Scientist: This site on a thioredoxin family protein mixes greasy side chains with charged ones and loop backbone. How does a helical minibinder cover the greasy parts without leaving polar groups short of partners?

The target is MESSALSEIRTWVDDNQLTLLVFTTPDCGVCNALKPKIEQLAEGHELLQVRYVDMEATPEIAGQYGVFAVPVYILSVQGREAIRFARYFGVHEIEDAVERYSSLLQDN

The starting binder, 64 residues long, is MIEKIVEIAKELRAAGLADIVERHLAAFGREMEEYRRENGDAPVPESTLRILYLILKAEYELNQ

Structure prediction before any mutation:
Amino acid sequence: MESSALSEIRTWVDDNQLTLLVFTTPDCGVCNALKPKIEQLAEGHELLQVRYVDMEATPEIAGQYGVFAVPVYILSVQGREAIRFARYFGVHEIEDAVERYSSLLQDN
Amino acid sequence: MIEKIVEIAKELRAAGLADIVERHLAAFGREMEEYRRENGDAPVPESTLRILYLILKAEYELNQ
Repeated sequence: MESSALSEIRTWVDDNQLTLLVFTTPDCGVCNALKPKIEQLAEGHELLQVRYVDMEATPEIAGQYGVFAVPVYILSVQGREAIRFARYFGVHEIEDAVERYSSLLQDN
Repeated sequence: MIEKIVEIAKELRAAGLADIVERHLAAFGREMEEYRRENGDAPVPESTLRILYLILKAEYELNQ
């Protein structure tokens, strides 16, 4: 059984050229600290769309993506997962990947 | 938290949803292989077990 929330996320990933799906919880200090940088990144890259998933509110989405800890960042390109950032990463790695894929998508 | 996971998994299996339980436990097992590789014998964080429980509980509720 697929919830409407999961269906909506899957459609959004499929409908956008570059998506960053962000798995969080309300009590995740690292998640909250990185949020301004992620939003600044989205403002700087017009193709990039960002959505946040609260794993406590809609745990079925986390289950679908195999996510069991926070934070996790999943970058998808044209509906397909390209890279995920979990455990050992710096925010600059997310920024670099977004820049790279944004450039590739704008280079015909 | 393990007791709650065992209980909800049992309820899912009794409801004919064993394939859903197996799918999530397999994904969790792969994550725990990575965890052990990176952290050795350190105990699995309670927050990680709680997320597994919440995932299985959501599956149960969605299939009622």

Colleague: Its second and third helices meet the target's Phe68 loop and the helix running from Pro59, with salt bridges to the target's Glu56 and Arg87. Every structure and binding effect here is a computed prediction rather than a measurement.

Scientist: Take H24T+L52N. The binder's His24, in helix 2, rests against the target's Gly63, and Leu52, in helix 3, only grazes the target's Phe68.

Colleague: That is a large predicted loss, and no reliable complex emerges. Threonine may be too short to cover Gly63, or asparagine too polar for its surroundings, but the pair can't be separated.

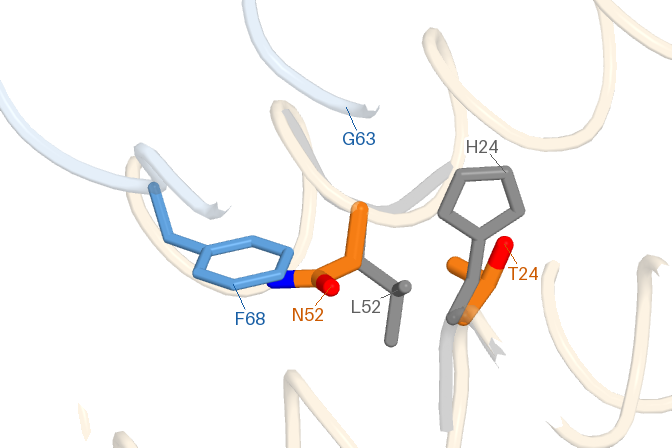
H24T+L52N is laid onto the earlier pose near Gly63 and Phe68, with old side chains gray, new ones orange and target residues blue. Here and below, any dashes link polar atoms that lie close in one sampled model; only those that persist from model to model count as bonds in the text.

Scientist: What about L52I alone, at that glancing contact with Phe68?

Colleague: Predicted affinity falls. Ile52 does settle against the ring, so the contacts don't explain it. Perhaps a side chain branched so near the backbone suits the helix less well.

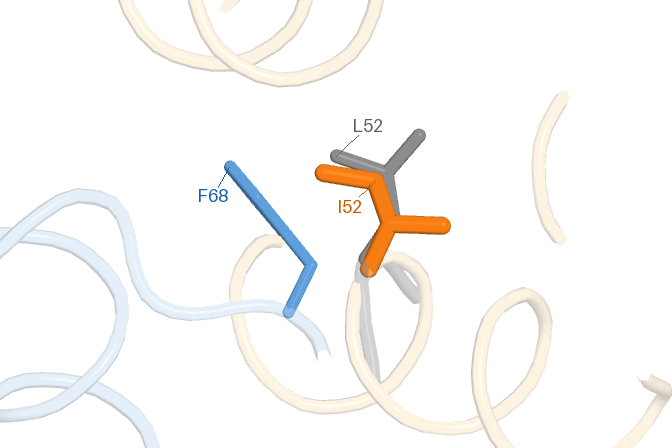
L52I is shown beside the target's Phe68.

Scientist: And T48S? Thr48, in helix 3, just brushes the target's Phe68 and Ala69.

Colleague: A predicted gain, and this becomes the baseline. Ser48 hydrogen-bonds to the backbone of Phe68, while the binder's Arg50 now lies against Glu56 and its Leu52 against Phe68. Dropping the methyl group probably lets the hydroxyl approach the loop.

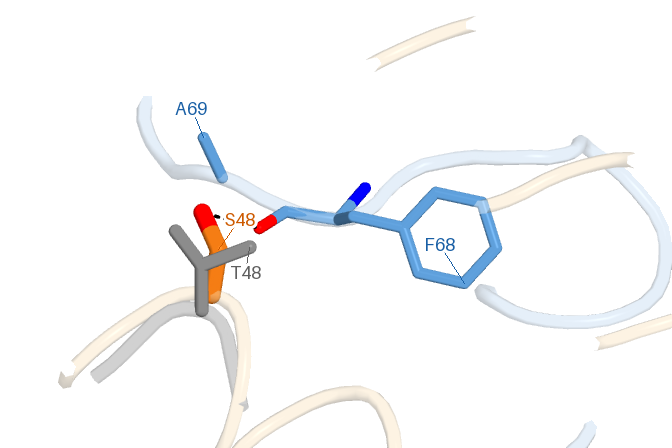
T48S is shown with the target's Phe68 and Ala69.

Scientist: How does H24F+I55Y fare? His24 covers Gly63, and Ile55, in helix 3, nestles among the target's Pro59, Ala62, Gly63 and Phe68.

Colleague: It is far inferior by the score, with no trustworthy pose. Both positions face Gly63, where having no side chain allows a close approach. The larger rings may crowd that spot, though either alone could be responsible.

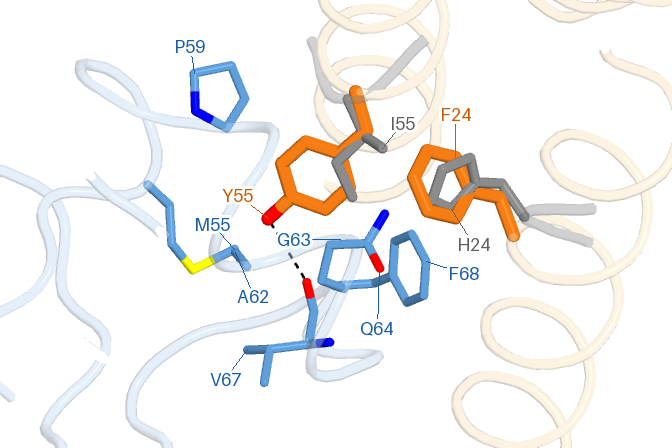
H24F+I55Y is shown near the target's Pro59, Ala62, Gly63 and Phe68.

Scientist: Suppose only that isoleucine changes, with I55M.

Colleague: Predicted affinity falls sharply, and again the binder has no convincing placement. Methionine is hydrophobic too, so greasiness seems insufficient. The patch probably favors isoleucine's compact, branched shape over a long flexible chain.

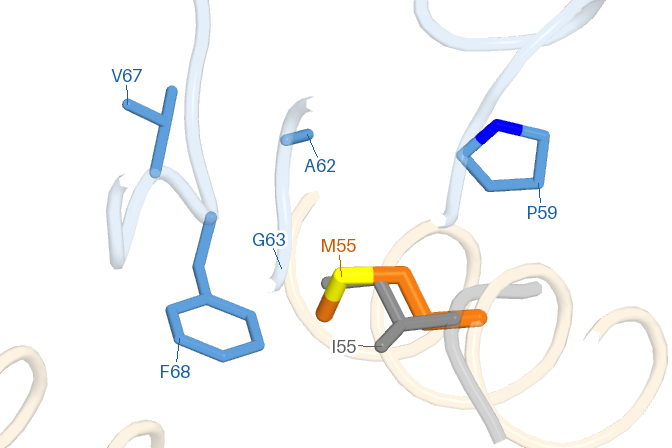
I55M is shown among the target's Pro59, Ala62, Gly63 and Phe68.

Scientist: In N39H+L54N, Asn39 of helix 2 starts with a hydrogen bond to the target's Tyr88, and Leu54 of helix 3 with contacts to Glu56 and Pro59.

Colleague: Predicted affinity is essentially unchanged, so the baseline stays. His39 has no lasting partner, Asn54 keeps only Pro59, and the binder's Arg50 loses its contact and salt bridge with Glu56. These interactions may contribute little, perhaps because water competes for the polar groups.

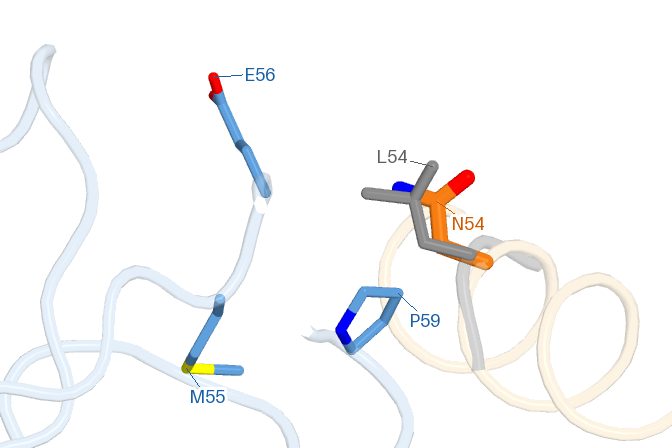
L54N is shown with the target's Met55, Glu56 and Pro59.

Scientist: What does E38D do? Glu38, in helix 2, forms a salt bridge with the target's Arg87 and leans on Tyr88.

Colleague: It comes out about level by the score and isn't kept. Asp38 preserves both interactions and adds a backbone hydrogen bond to Tyr88, while the binder's Arg50 and Leu52 lose their packing against the target. Either acid length seems able to serve Arg87.

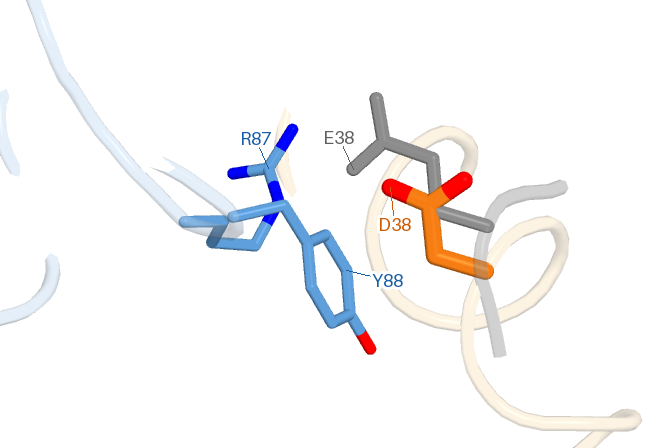
E38D is shown with the target's Arg87 and Tyr88.

Scientist: Consider S48Y, at the serine bonded to Phe68's backbone.

Colleague: Predicted affinity is lower. Tyr48 lies against Phe68 and Ala69, but the hydrogen bond disappears, as does Arg50's packing on the target's Glu56. The added surface apparently doesn't repay the lost bond.

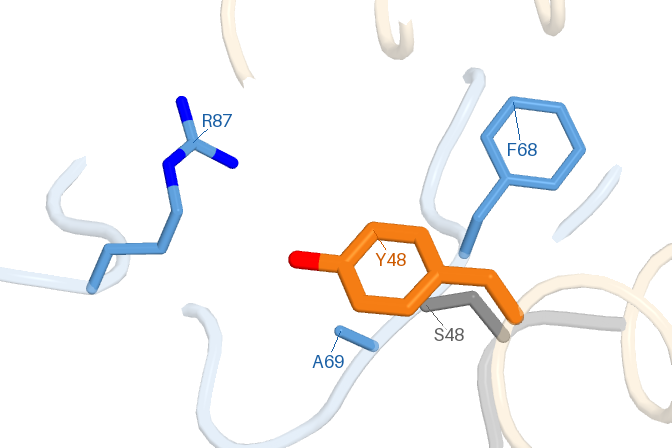
S48Y is shown near the target's Phe68, Ala69 and Arg87.

Scientist: And S48F, replacing the same serine with a ring that has no hydroxyl?

Colleague: Here the predicted loss is large. Phe48 touches only Ala69, and the binder's Ile55 leaves the target's Ala62. A ring probably fits poorly this close to the loop, though the contacts don't settle why phenylalanine fares worse than tyrosine.

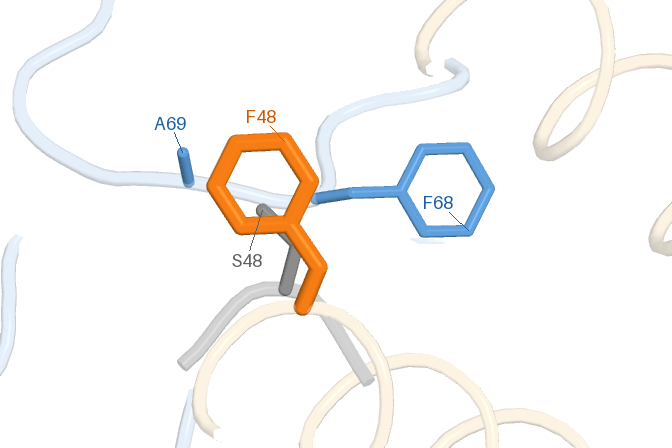
S48F is shown beside the target's Phe68 and Ala69.

Scientist: What happens with I51M? Ile51, in helix 3, sits against the target's Met55, Phe68 and Ala69.

Colleague: Predicted affinity holds about steady, and the baseline is unchanged. Met51 retains Met55 and Phe68 but not Ala69. The binder's Arg50 stops packing against Glu56, and its Ile55 against Ala62. This position seems more tolerant of shape than position 55.

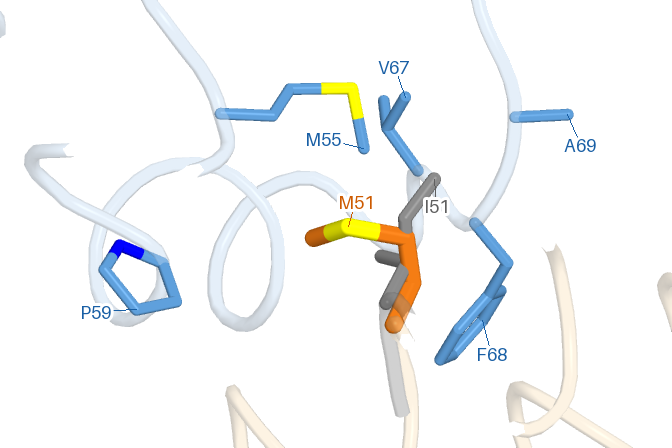
I51M is shown with the target's Met55, Phe68 and Ala69.

Scientist: Then I51Q, putting an amide among those same hydrophobic neighbors?

Colleague: Predicted affinity rises, making this the new baseline. Gln51 still lies against the target's Met55 and Phe68, and it hydrogen-bonds to the Met55 backbone. It gives up the same contacts that methionine does, so the new bond is the likely difference. A greasy patch can still offer polar backbone.

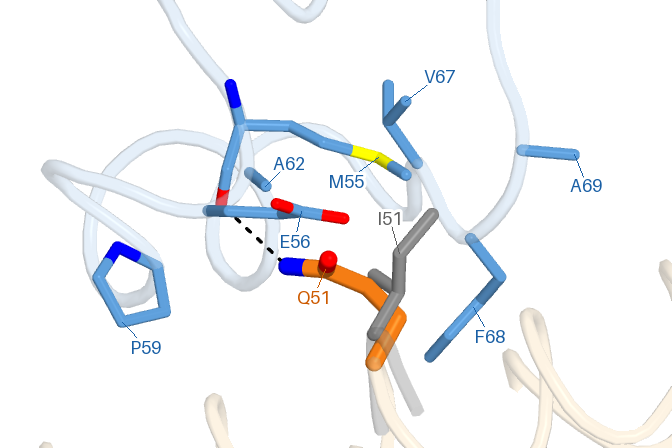
I51Q is shown with the target's Met55, Phe68 and Ala69.

Scientist: What about an amide in place of the serine that bonds to Phe68, with S48N?

Colleague: That variant is inferior by the score. Asn48 merely skims Phe68 and Ala69, without the hydrogen bond. The binder's Glu34 gains a salt bridge to the target's Arg87, while Glu38 stops packing against it. Polarity alone seems inadequate at 48, where serine's short reach probably sets the geometry.

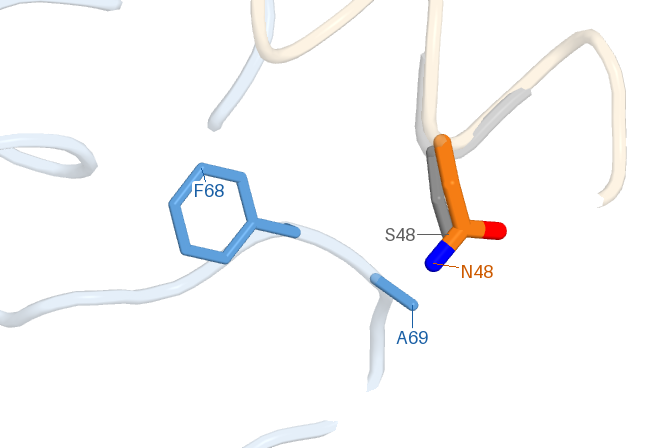
S48N is shown beside the target's Phe68 and Ala69.

Scientist: Take F28W+A58F. The binder's Phe28, in helix 2, meets the target's Phe68, and Ala58, in helix 3, meets Pro59.

Colleague: Predicted affinity is much lower. Trp28 stays on Phe68, but Phe58 contacts Glu60 instead of Pro59. The binder's Ser48 loses its hydrogen bond, and its Leu62 leaves the target's Ser3 and Glu60. Losses so far apart along helix 3 suggest that extra bulk shifts it, though neither mutation can be singled out.

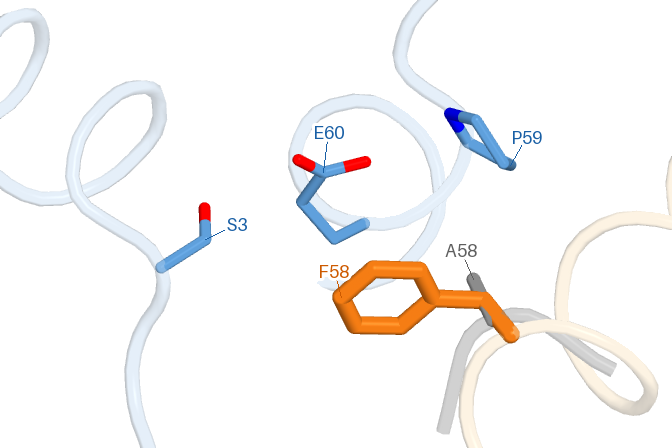
A58F is shown with the target's Ser3, Pro59 and Glu60.

Scientist: And E31N? Glu31, in helix 2, lies along Phe68 and pairs with Arg87.

Colleague: A large predicted loss follows, with no dependable pose. Asparagine is shorter and neutral, so it probably sacrifices both the reach along the ring and the attraction to the arginine.

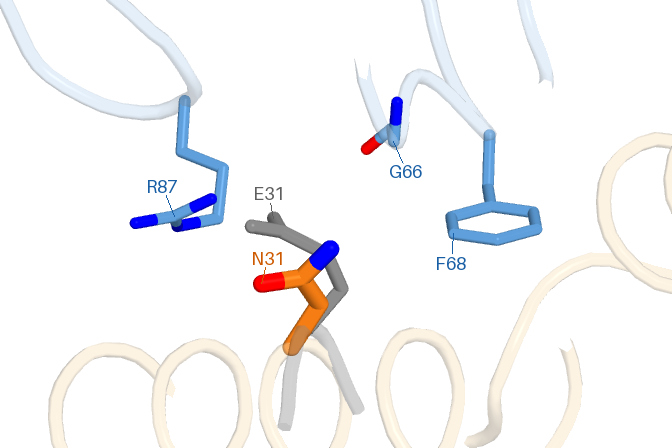
E31N is laid onto the earlier pose near the target's Gly66, Phe68 and Arg87.

Scientist: How about H24A+L54M, changing the histidine over Gly63 and the leucine against Glu56 and Pro59?

Colleague: Predicted affinity falls steeply, and the binder's placement is uncertain. Position 54 accepts asparagine in another pair, and every variant replacing His24 lacks a reliable pose. That casts suspicion on losing the histidine, but it is never changed alone.

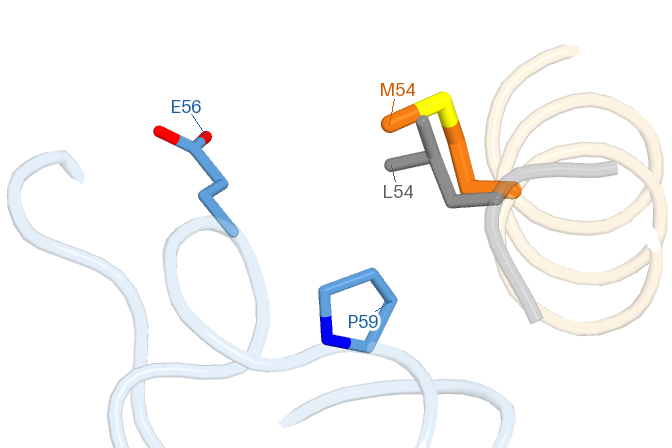
L54M is shown with the target's Glu56 and Pro59.

Scientist: Consider E38I+R50Q. Glu38 touches Tyr88 and pairs with Arg87, while Arg50, in helix 3, pairs with the target's Glu56.

Colleague: The result is a predicted loss. Ile38 keeps only Tyr88, and Gln50 makes no stable contact. Since the Arg50 bridge disappears in N39H+L54N without a predicted cost, the acid at 38 may matter more, although this pair doesn't isolate it.

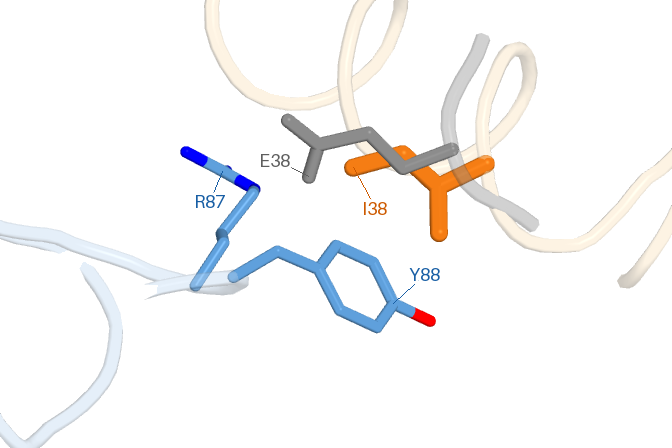
E38I is shown with the target's Arg87 and Tyr88.

Scientist: What does Q51L do, given that Gln51 touches the target's Met55 and Phe68 and bonds to the Met55 backbone?

Colleague: Predicted affinity is lower. Leu51 contacts Met55, Phe68 and Ala69, and the binder's Ile55 regains Ala62, but the hydrogen bond is gone and the binder's Glu34 slips off Arg87. Packing much like the original isoleucine's apparently can't replace that bond.

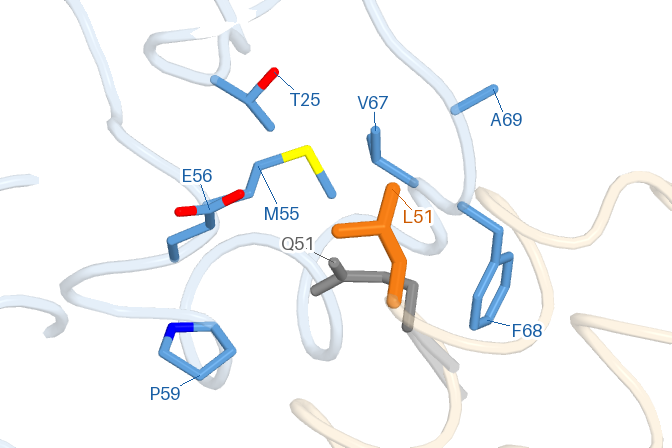
Q51L is shown among the target's Met55, Phe68 and Ala69.

Scientist: And E38R+R50W, at the binder's salt bridges to Arg87 and Glu56?

Colleague: It is markedly inferior by the score, and no credible complex forms. Arg38 would put a positive charge beside the target's Arg87, and Trp50 a bulky ring beside Glu56. Repulsion is plausible, but either change could contribute.

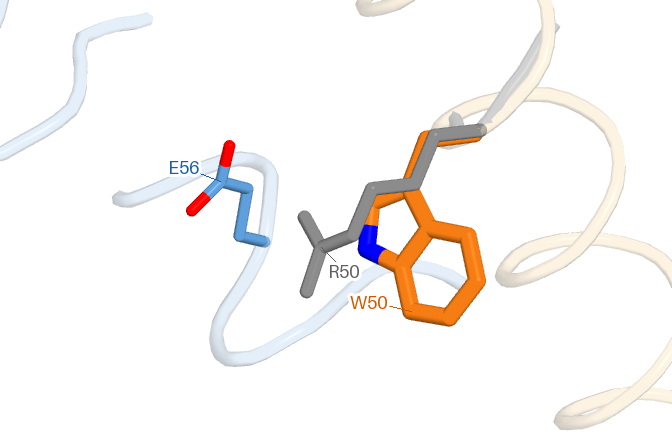
R50W is laid onto the earlier pose beside the target's Glu56.

Scientist: What about E34M+Q51F? Glu34, in helix 2, rests against Arg87, and Gln51 has its contacts with Met55 and Phe68, including the backbone bond.

Colleague: Predicted affinity is higher, and both mutations enter the baseline. Met34 stays against Arg87. Phe51 gives up the hydrogen bond but spreads across the target's Thr25, Met55, Phe68, Ala69 and Val70, while the binder's Ile55 regains Ala62. The ring may fill space that leucine can't reach, though the credit can't be divided between the mutations.

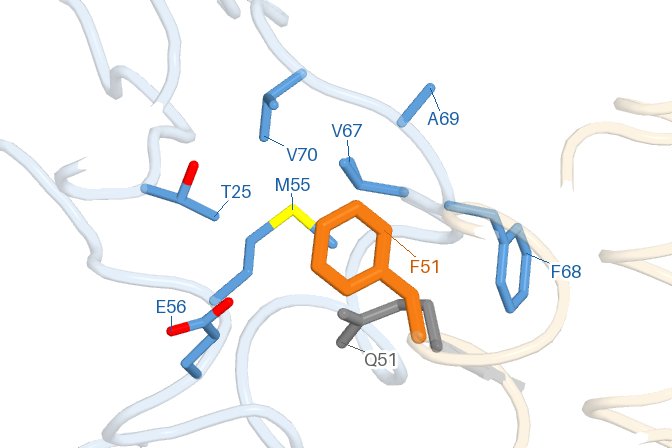
Q51F is shown among the target's Thr25, Met55, Phe68, Ala69 and Val70.

Scientist: Which design comes out best overall?

Colleague: That one, which differs from the start by E34M+T48S+I51F. It shows a large predicted gain over the starting binder, and its interface is modelled with confidence.

Its sequence is MIEKIVEIAKELRAAGLADIVERHLAAFGREMEMYRRENGDAPVPESSLRFLYLILKAEYELNQ

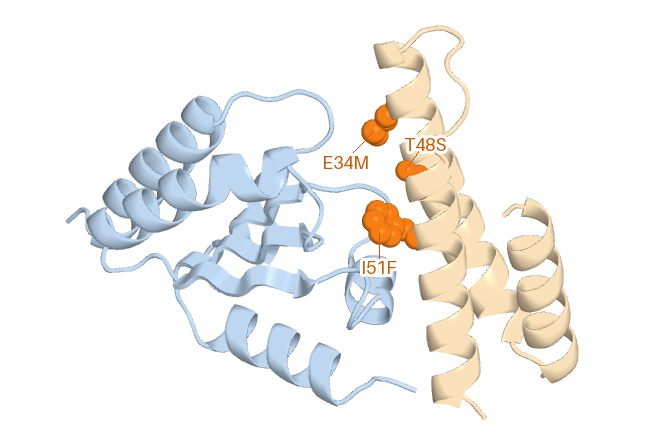
The final complex shows the target in pale blue, the binder in pale orange and the side chains that differ from the start as orange spheres.

Scientist: So what does this target want from a binder?

Colleague: The predictions favor enclosing the target's Phe68, here with the binder's Ala27, Phe28, Glu31, Phe51, Leu52 and Ile55. They favor compact, branched isoleucine at 55 and a small serine at 48 that can bond to the loop backbone. Position 51 does best with glutamine reaching the backbone of the target's Met55 or, alongside Met34, phenylalanine reaching Thr25 and Val70.

Facing the target's Arg87, they favor glutamate at 31 and probably an acid of either length at 38. His24 over the target's Gly63 looks worth keeping, on evidence from paired mutations only, while the binder's contacts at 39, 50 and 54 appear more negotiable.

They argue against rings or asparagine at 48, methionine at 55, isoleucine at 52 and a short neutral residue at 31. More tentatively, they discourage added bulk at 28 and 58 together, or a positive charge facing Arg87.